# Editing a minibinder against a single-stranded DNA-binding protein

The target is a single-stranded DNA-binding protein from Flavobacteriaceae, possibly one domain of it.

Target sequence: MGNTPEITNLESSKKVARLSLATNDHYRNQKGESVQDTQWHSLVAWNKQAELIENYVPKGKEIAIEGKLISRSYEDKEGNKRYVTEILVSEILLLGSKD

Starting binder: GLTLRISIYEEIDEDSGNLRFDANIELRDDNGDVILIILMPSSGPSSRNRREFRLMMEFISDLQRLADSGTVSESAVRRLFRRFVRRVRQ

Predicted starting complex, target first:
Amino acid sequence: MGNTPEITNLESSKKVARLSLATNDHYRNQKGESVQDTQWHSLVAWNKQAELIENYVPKGKEIAIEGKLISRSYEDKEGNKRYVTEILVSEILLLGSKD
Amino acid sequence: GLTLRISIYEEIDEDSGNLRFDANIELRDDNGDVILIILMPSSGPSSRNRREFRLMMEFISDLQRLADSGTVSESAVRRLFRRFVRRVRQ
């Protein structure tokens, strides 16, 4: 389940959508016990894909995505350089159709 | 060369009896860095999503064959995913 997408319209008709997507990871710990771990991914989509998200991807909508990992940096309020990893979306599929 | 990592998560929801299914695919280079990622969180088969699930399983099978071929490329992985997307949209 993801958060509500955040849509920003930029100059020159550019549009960006940012949203979170949860996936589950499954592994065995040192005792051989199965463990489920939820991973959150920060997604960024531009223009055509951002419009698709804005129009058809409300909070909780199931989607599949294809993308590439990108890194960006910023300086926090304390002057420290911080790095974030995001997925730059190249393809989106809406899942859970109405029958 | 490039390596495909395919992670499958399956769980039966005790309350509903439905299968919960997630698939995460990573294409990695020789350093282990992920250069392409496909995330497919999905509920499992049911009367309403059985076609989607079957197509998803066929896609995963195609990826496994691609990995076994030893000729994995970014374009090949993207073509398989795009084919899956087109088939679901039909």
């Amino acid at each position: 389940m993801g958060n509500t997408p955040e849509i920003t319209n930029l100059e020159s008709s550019k549009k960006v959508a940012r949203l979170s997507l949860a996936t589950n990871d499954h592994y065995r710990n040192q005792k051989g016990e199965s463990v489920q771990d939820t991973q959150w991914h920060s997604l960024v989509a531009w223009n055509k894909q951002a419009e698709l998200i804005e129009n058809y991807v409300p909070k909780g909508k199931e989607i599949a995505i294809e993308g590439k990992l990108i890194s960006r940096s910023y300086e926090d309020k304390e002057g420290n350089k911080r790095y974030v990893t995001e997925i730059l979306v190249s393809e989106i599929l809406l899942l859970g159709s109405k029958d | 060369g490039l390596t495909l990592r395919i992670s499958i998560y399956e769980e039966i929801d005790e309350d509903s009896g439905n299968l919960r299914f997630d698939a995460n695919i990573e294409l990695r280079d020789d350093n282990g860095d992920v250069i392409l990622i496909i995330l497919m969180p999905s509920s499992g088969p049911s009367s309403r999503n059985r076609r989607e699930f079957r197509l998803m399983m066929e896609f995963i099978s195609d990826l496994q064959r691609l990995a076994d071929s030893g000729t994995v490329s970014e374009s090949a992985v993207r073509r398989l995913f795009r084919r899956f997307v087109r088939r679901v949209r039909q």

Nothing here was measured: all structures and outcomes are computed predictions.

## Step 1

Q: What does R20→E/L39→F/R82→L do to the starting binder, the first reference?

A: Predicted binding is far weaker, and the reference stays. In it, L39 on binder strand 3 nestles against target L21, T23, H41 and I65, while R20 and R82 only graze the target. Phenylalanine may be too bulky there, but the edited binder cannot be placed reliably, leaving the cause open.

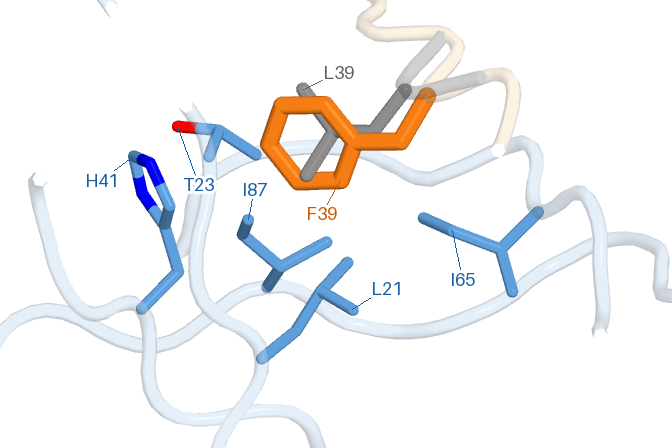
L39→F beside target L21, T23, H41 and I65, with the old side chain gray, the new one orange and the target blue. These views use one predicted model apiece and draw its polar contacts as dashes; some don't hold up in repeat predictions, and the text doesn't count them.

## Step 2

Q: How does E11→K/N24→L, on binder strands 1 and 2, fare?

A: It ranks far worse and is dropped. Binder E11 only brushes target Q36, and binder N24 brushes target T23 and N24. The edits reverse a charge and remove a polar amide, but no dependable complex emerges, and such faint contacts do not explain the loss.

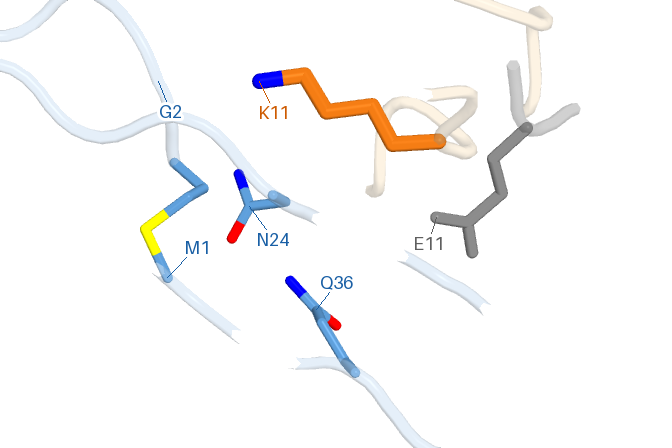
E11→K near target N24 and Q36.

## Step 3

Q: What follows from E11→Y/M40→W/S43→H, on strands 1 and 3?

A: The set is predicted to impair binding and is discarded. The new rings all find partners: Y11 meets target N24 and H26, W40 reaches target L95 as well as A64, and H43 hydrogen-bonds to target E62. However, binder F81 leaves target A64, and binder E52 loses its bond to target S97. Added bulk may disturb existing contacts.

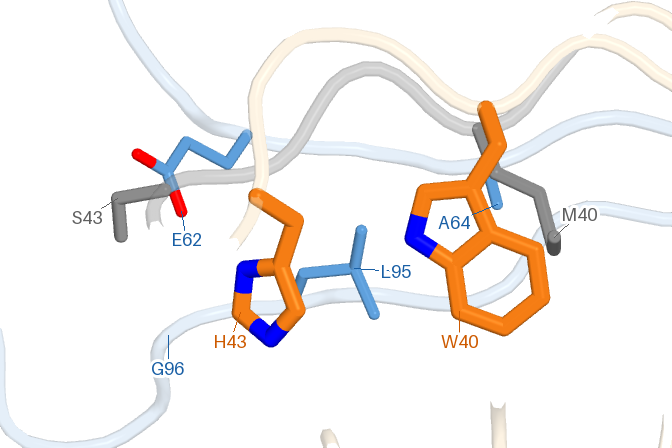
S43→H and M40→W near target E62, A64 and L95.

## Step 4

Q: What is the effect of R20→L/V34→W/L39→M?

A: It is predicted to be severely damaging, so the reference stands. Tryptophan replaces a small loop valine resting on target L69, and flexible methionine replaces the branched leucine beside target I65. Either could spoil the fit, as could losing binder R20, but the modelled complex is too uncertain to say.

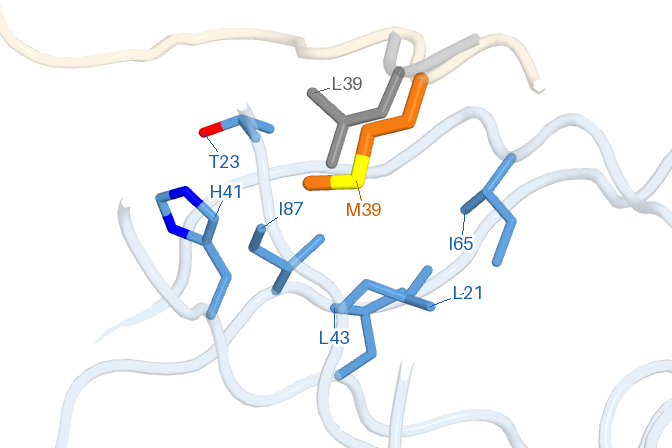
L39→M among target L21, T23, H41 and I65.

## Step 5

Q: How does S42→N/E52→Q, on strand 3 and helix 1, compare?

A: Predicted binding is stronger, and this becomes the reference. Binder Q52 keeps glutamate's contact with target L95 and its hydrogen bond to the G96 backbone, though not the bond to S97. Binder N42, like the serine, only skims target E62. Shedding negative charge near target D99 may help, but neither edit is tested alone.

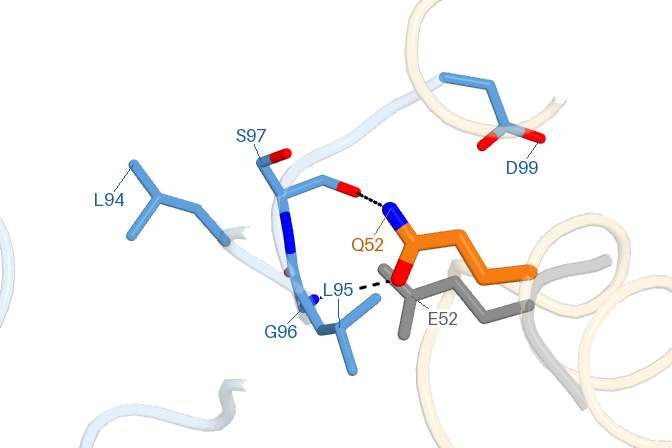
E52→Q beside target L95, G96, S97 and D99.

## Step 6

Q: What happens with Y9→L/L39→Y/M40→V, on strands 1 and 3?

A: The design ranks worse and is set aside. L9 loses tyrosine's hydrogen bond to target Q36, Y39 trades target H41 for L21, and V40 still meets target A64. The binder shifts, breaking the bonds from its D22 to target N24 and bringing its E26 near the like-charged target D25. Tyrosine may be too large for position 39.

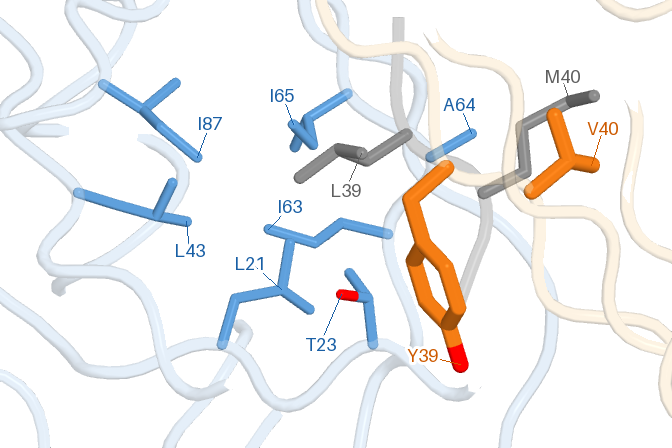
L39→Y and M40→V near target L21, A64 and I65.

## Step 7

Q: What comes of S7→R/I8→T/P41→V, also on strands 1 and 3?

A: These edits are predicted to improve binding, and all enter the reference. R7 forms a salt bridge with target D25, where serine had no lasting contact. V41 leans on target L21 and pairs backbone to backbone with I63, plausibly because valine has the backbone NH that proline lacks. T8 makes no persistent contact. The credit cannot be divided among them.

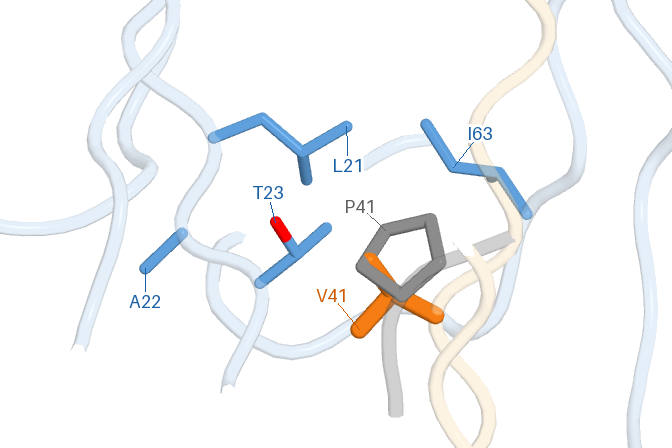
P41→V beside target L21 and I63.

## Step 8

Q: How does the binder respond to D22→E/P45→F?

A: Predicted binding is essentially unchanged, and the reference stays. On strand 2, the longer E22 preserves aspartate's hydrogen bonds to target N24, suggesting that either acid serves. Loop residue F45 hardly reaches target E62, just like the proline.

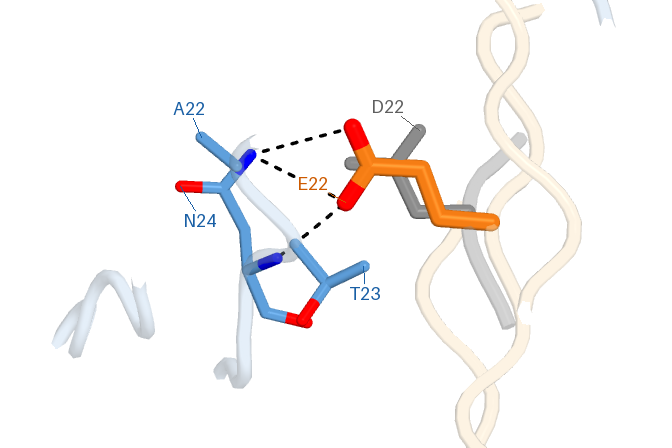
D22→E beside target T23 and N24.

## Step 9

Q: What about R48→H/V85→Y, on helices 1 and 2?

A: The pair is predicted to be tolerated, without displacing the reference. H48 gains a hydrogen bond to target E62, and Y85 rests on target L93 as valine did. Binder S43 loses its own bond to E62, and binder R89 its salt bridge to target E91, so gains and losses may cancel.

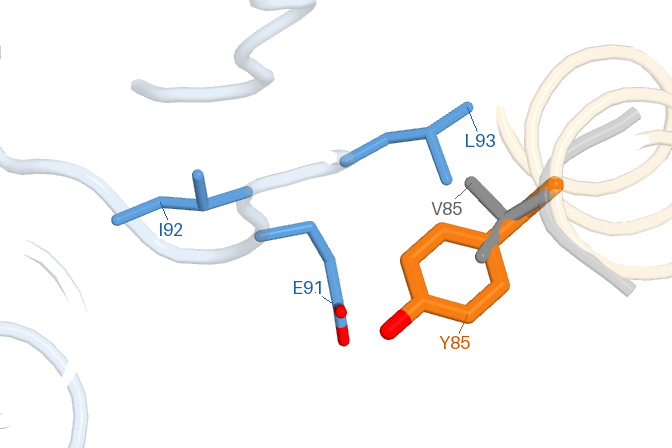
V85→Y near target E91, I92 and L93.

## Step 10

Q: Where does I35→R/P45→G rank?

A: It ranks about level and is not kept. Strand 3 position 35 stays at the fringe of target K68 with either side chain. Flexible G45 makes a backbone hydrogen bond to target E62, perhaps offset by the bonds that binder Y9 and D22 lose to target Q36 and N24.

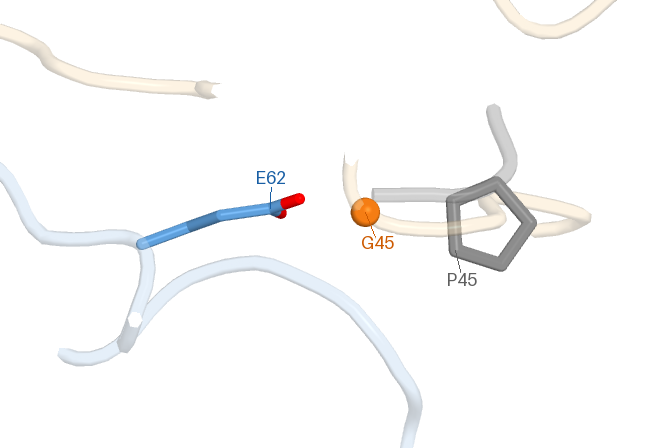
P45→G near target E62, with the old binder overlaid on the new pose.

## Step 11

Q: What does Y9→G/N49→V, on strand 1 and helix 1, bring?

A: It is predicted to be advantageous and becomes the reference. G9 gives up tyrosine's contacts with target N24, D25, H26 and Q36, but its neighbours engage. Binder T8 pairs with the backbone of target H26, binder E11 lies against H26, and binder R7 reaches target Y27. Removing the side chain may let the strands approach, although V49, now against target G96, could also contribute.

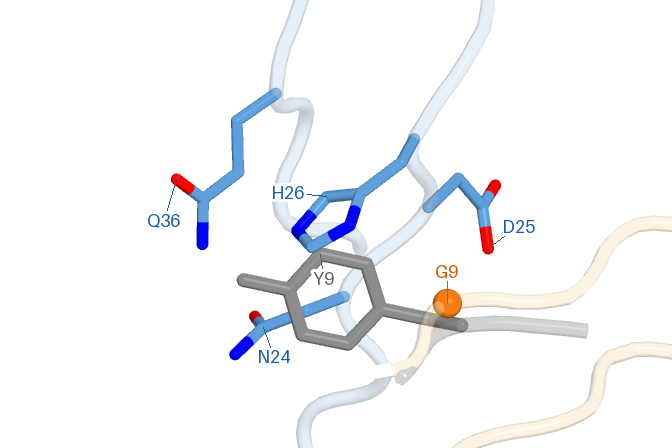
Y9→G beside target N24, D25, H26 and Q36.

## Step 12

Q: What results from F81→M/V85→F, both on helix 2?

A: The predicted effect is neutral, leaving the reference in place. M81 keeps target E66 but lets go of A64, I65 and E91. F85 picks up A64 and E91 while retaining L93. A ring one helical turn along appears to cover much of the same surface.

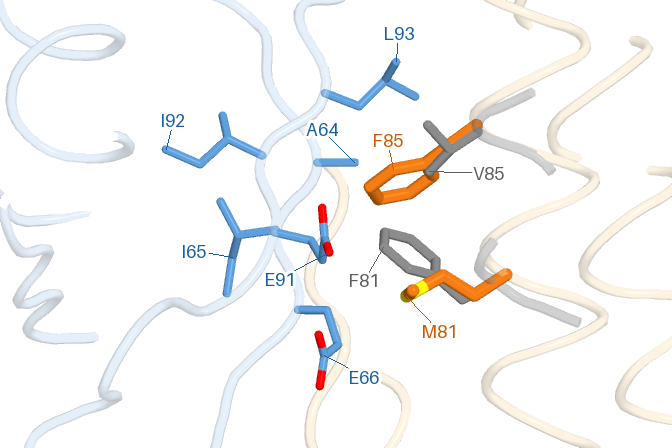
F81→M and V85→F over target A64, E66, E91 and L93.

## Step 13

Q: How does R7→P/E10→V/R20→W, on strands 1 and 2, turn out?

A: Predicted binding is much weaker, and the edits are dropped. P7 loses the salt bridge to target D25 and the contact with Y27, V10 no longer makes a backbone bond to target H26, and W20 stays peripheral. Proline lacks arginine's charge and suits strands poorly, so it may loosen this edge.

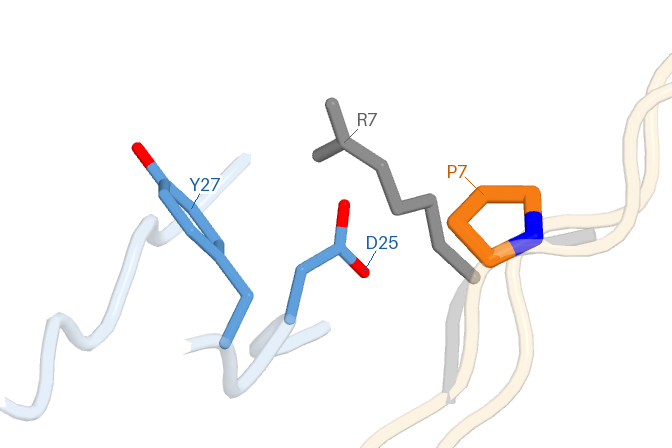
R7→P near target D25 and Y27.

## Step 14

Q: What is the outcome of R7→N/D22→H/V41→Y?

A: The design ranks far worse and is not adopted. Short, neutral N7 cannot form the salt bridge to target D25, and binder T8 unpairs from target H26. H22 keeps aspartate's contacts. Y41 still pairs with target I63 but leaves L21 for A22. Losing the arginine and the valine's nonpolar fit may both matter.

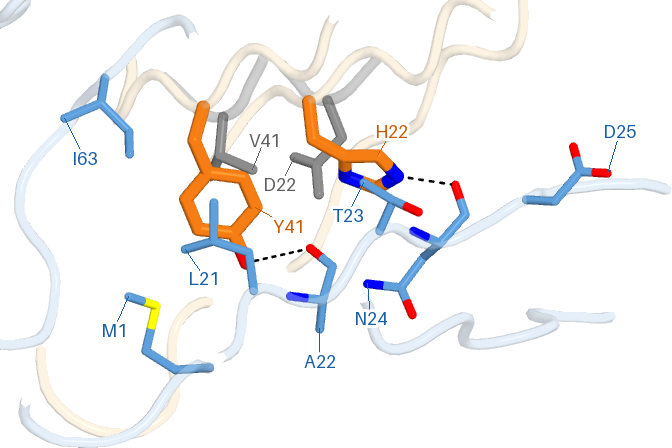
V41→Y and D22→H near target L21, A22, N24 and I63.

## Step 15

Q: What does I38→Y/L39→N do on strand 3?

A: It is predicted to impair binding greatly, so the reference holds. Y38 adds a hydrogen bond to target E66. N39 keeps its backbone pairing and target L21, but loses leucine's side-chain contacts with T23, H41 and I65. Binder T8 and E11 also release target H26. A polar amide probably suits this largely nonpolar pocket poorly.

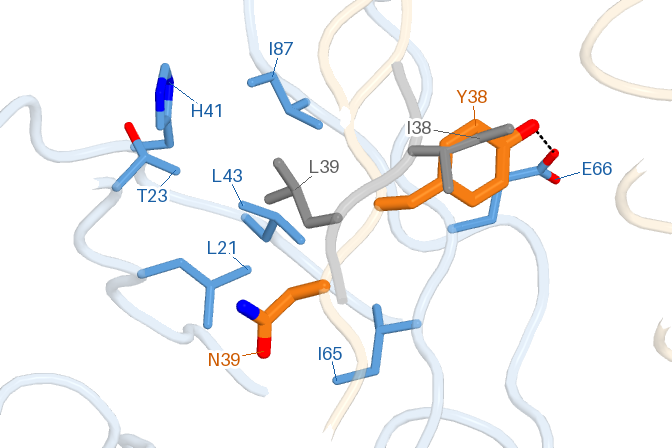
L39→N and I38→Y near target L21, H41, I65 and E66.

## Step 16

Q: How does Q52→N/R78→P, on helices 1 and 2, perform?

A: Predicted binding is weaker, and neither edit is kept. The shorter N52 bonds to the backbone of target L95 instead of G96 and no longer rests against L95. P78 forfeits the salt bridge to target E66 and may distort its helix. Either change could be responsible.

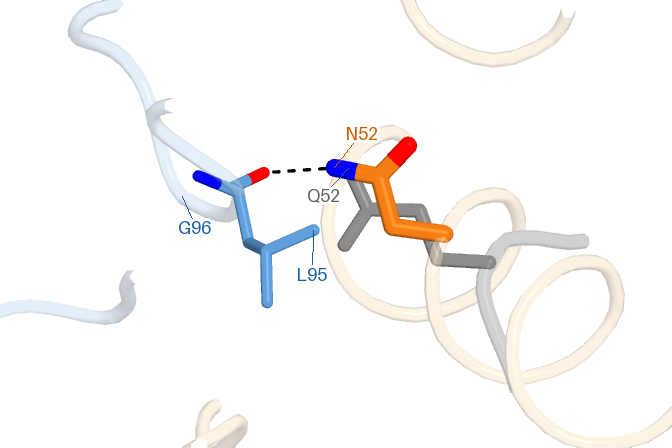
Q52→N beside target L95 and G96.

## Step 17

Q: What does I35→L/S69→A, on strand 3 and helix 1, change?

A: The pair is predicted to be tolerated, with no gain over the reference, which stays. L35 only skirts target K68, as isoleucine did, and position 69 makes no lasting target contact either way. Mild edits outside the main interface plausibly matter little.

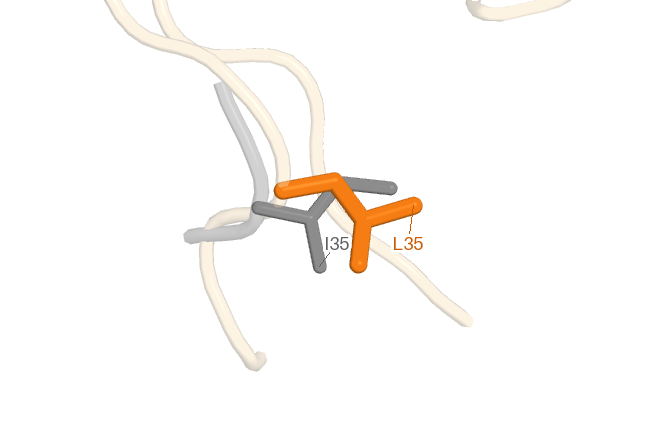
I35→L, with no target residue near enough to draw.

## Step 18

Q: What is the result of L39→Y/N42→L, on strand 3?

A: It ranks worse and is discarded. Y39 keeps target L21 and its backbone pairing but loses side-chain contact with T23, H41 and I65. L42 meets target E62, giving up the hold that N42 has by now on target L95 and G96. The binder shifts and its T8 unpairs from target H26, again suggesting that tyrosine fits position 39 poorly.

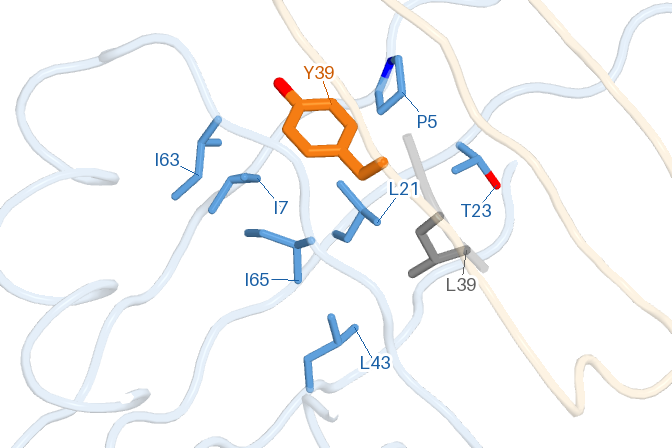
L39→Y near target L21, T23 and I65.

## The best design

The reference from step 11 is best overall, carrying S7→R/I8→T/Y9→G/P41→V/S42→N/N49→V/E52→Q. It ranks far better than the start, and its interface is predicted with confidence.

Final binder: GLTLRIRTGEEIDEDSGNLRFDANIELRDDNGDVILIILMVNSGPSSRVRRQFRLMMEFISDLQRLADSGTVSESAVRRLFRRFVRRVRQ

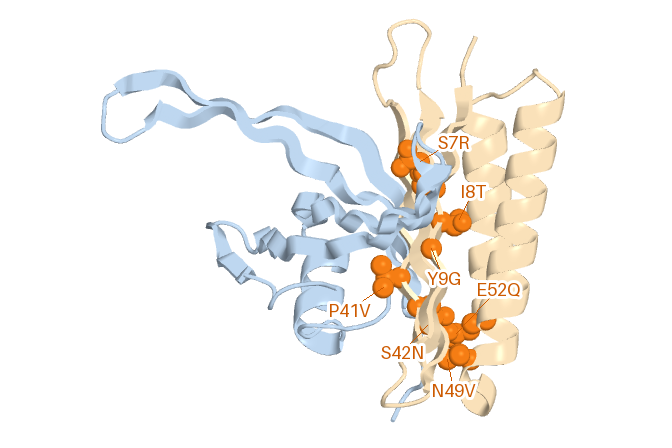
The whole final complex, with the target pale blue, the binder pale orange and the side chains that differ from the start as orange spheres.

## What this target wants from a binder

Edits always came in groups, so preferences at single positions are inferences.

The predictions favor strand pairing, with binder I37, L39 and V41 bonded to the backbone of target G67, I65 and I63. Medium, branched, nonpolar side chains suit these positions. Every design replacing L39, whether with an aromatic, methionine or asparagine, ranks worse.

On binder strand 1, they favor arginine at 7 facing target D25, and glycine at 9, which may make room for pairing with target H26. Binder position 22 accepts either acid beside target N24.

Binder N42, V49 and Q52 offer amides and a small nonpolar group to target L95 and G96. On helix 2, nonpolar residues at 81, 84, 85 and 88 cover target A64 and L93, with a ring tolerated at either 81 or 85. Binder R78 and R89 complement target E66 and E91, while positions 35 and 45 appear permissive.

The predictions argue against proline at binder positions 7, 41 and 78, added bulk or polarity at 39, and giving up the salt bridges to target D25 and E66. Replacing binder E11 or R20 also warrants caution, since every design that does so ranks worse.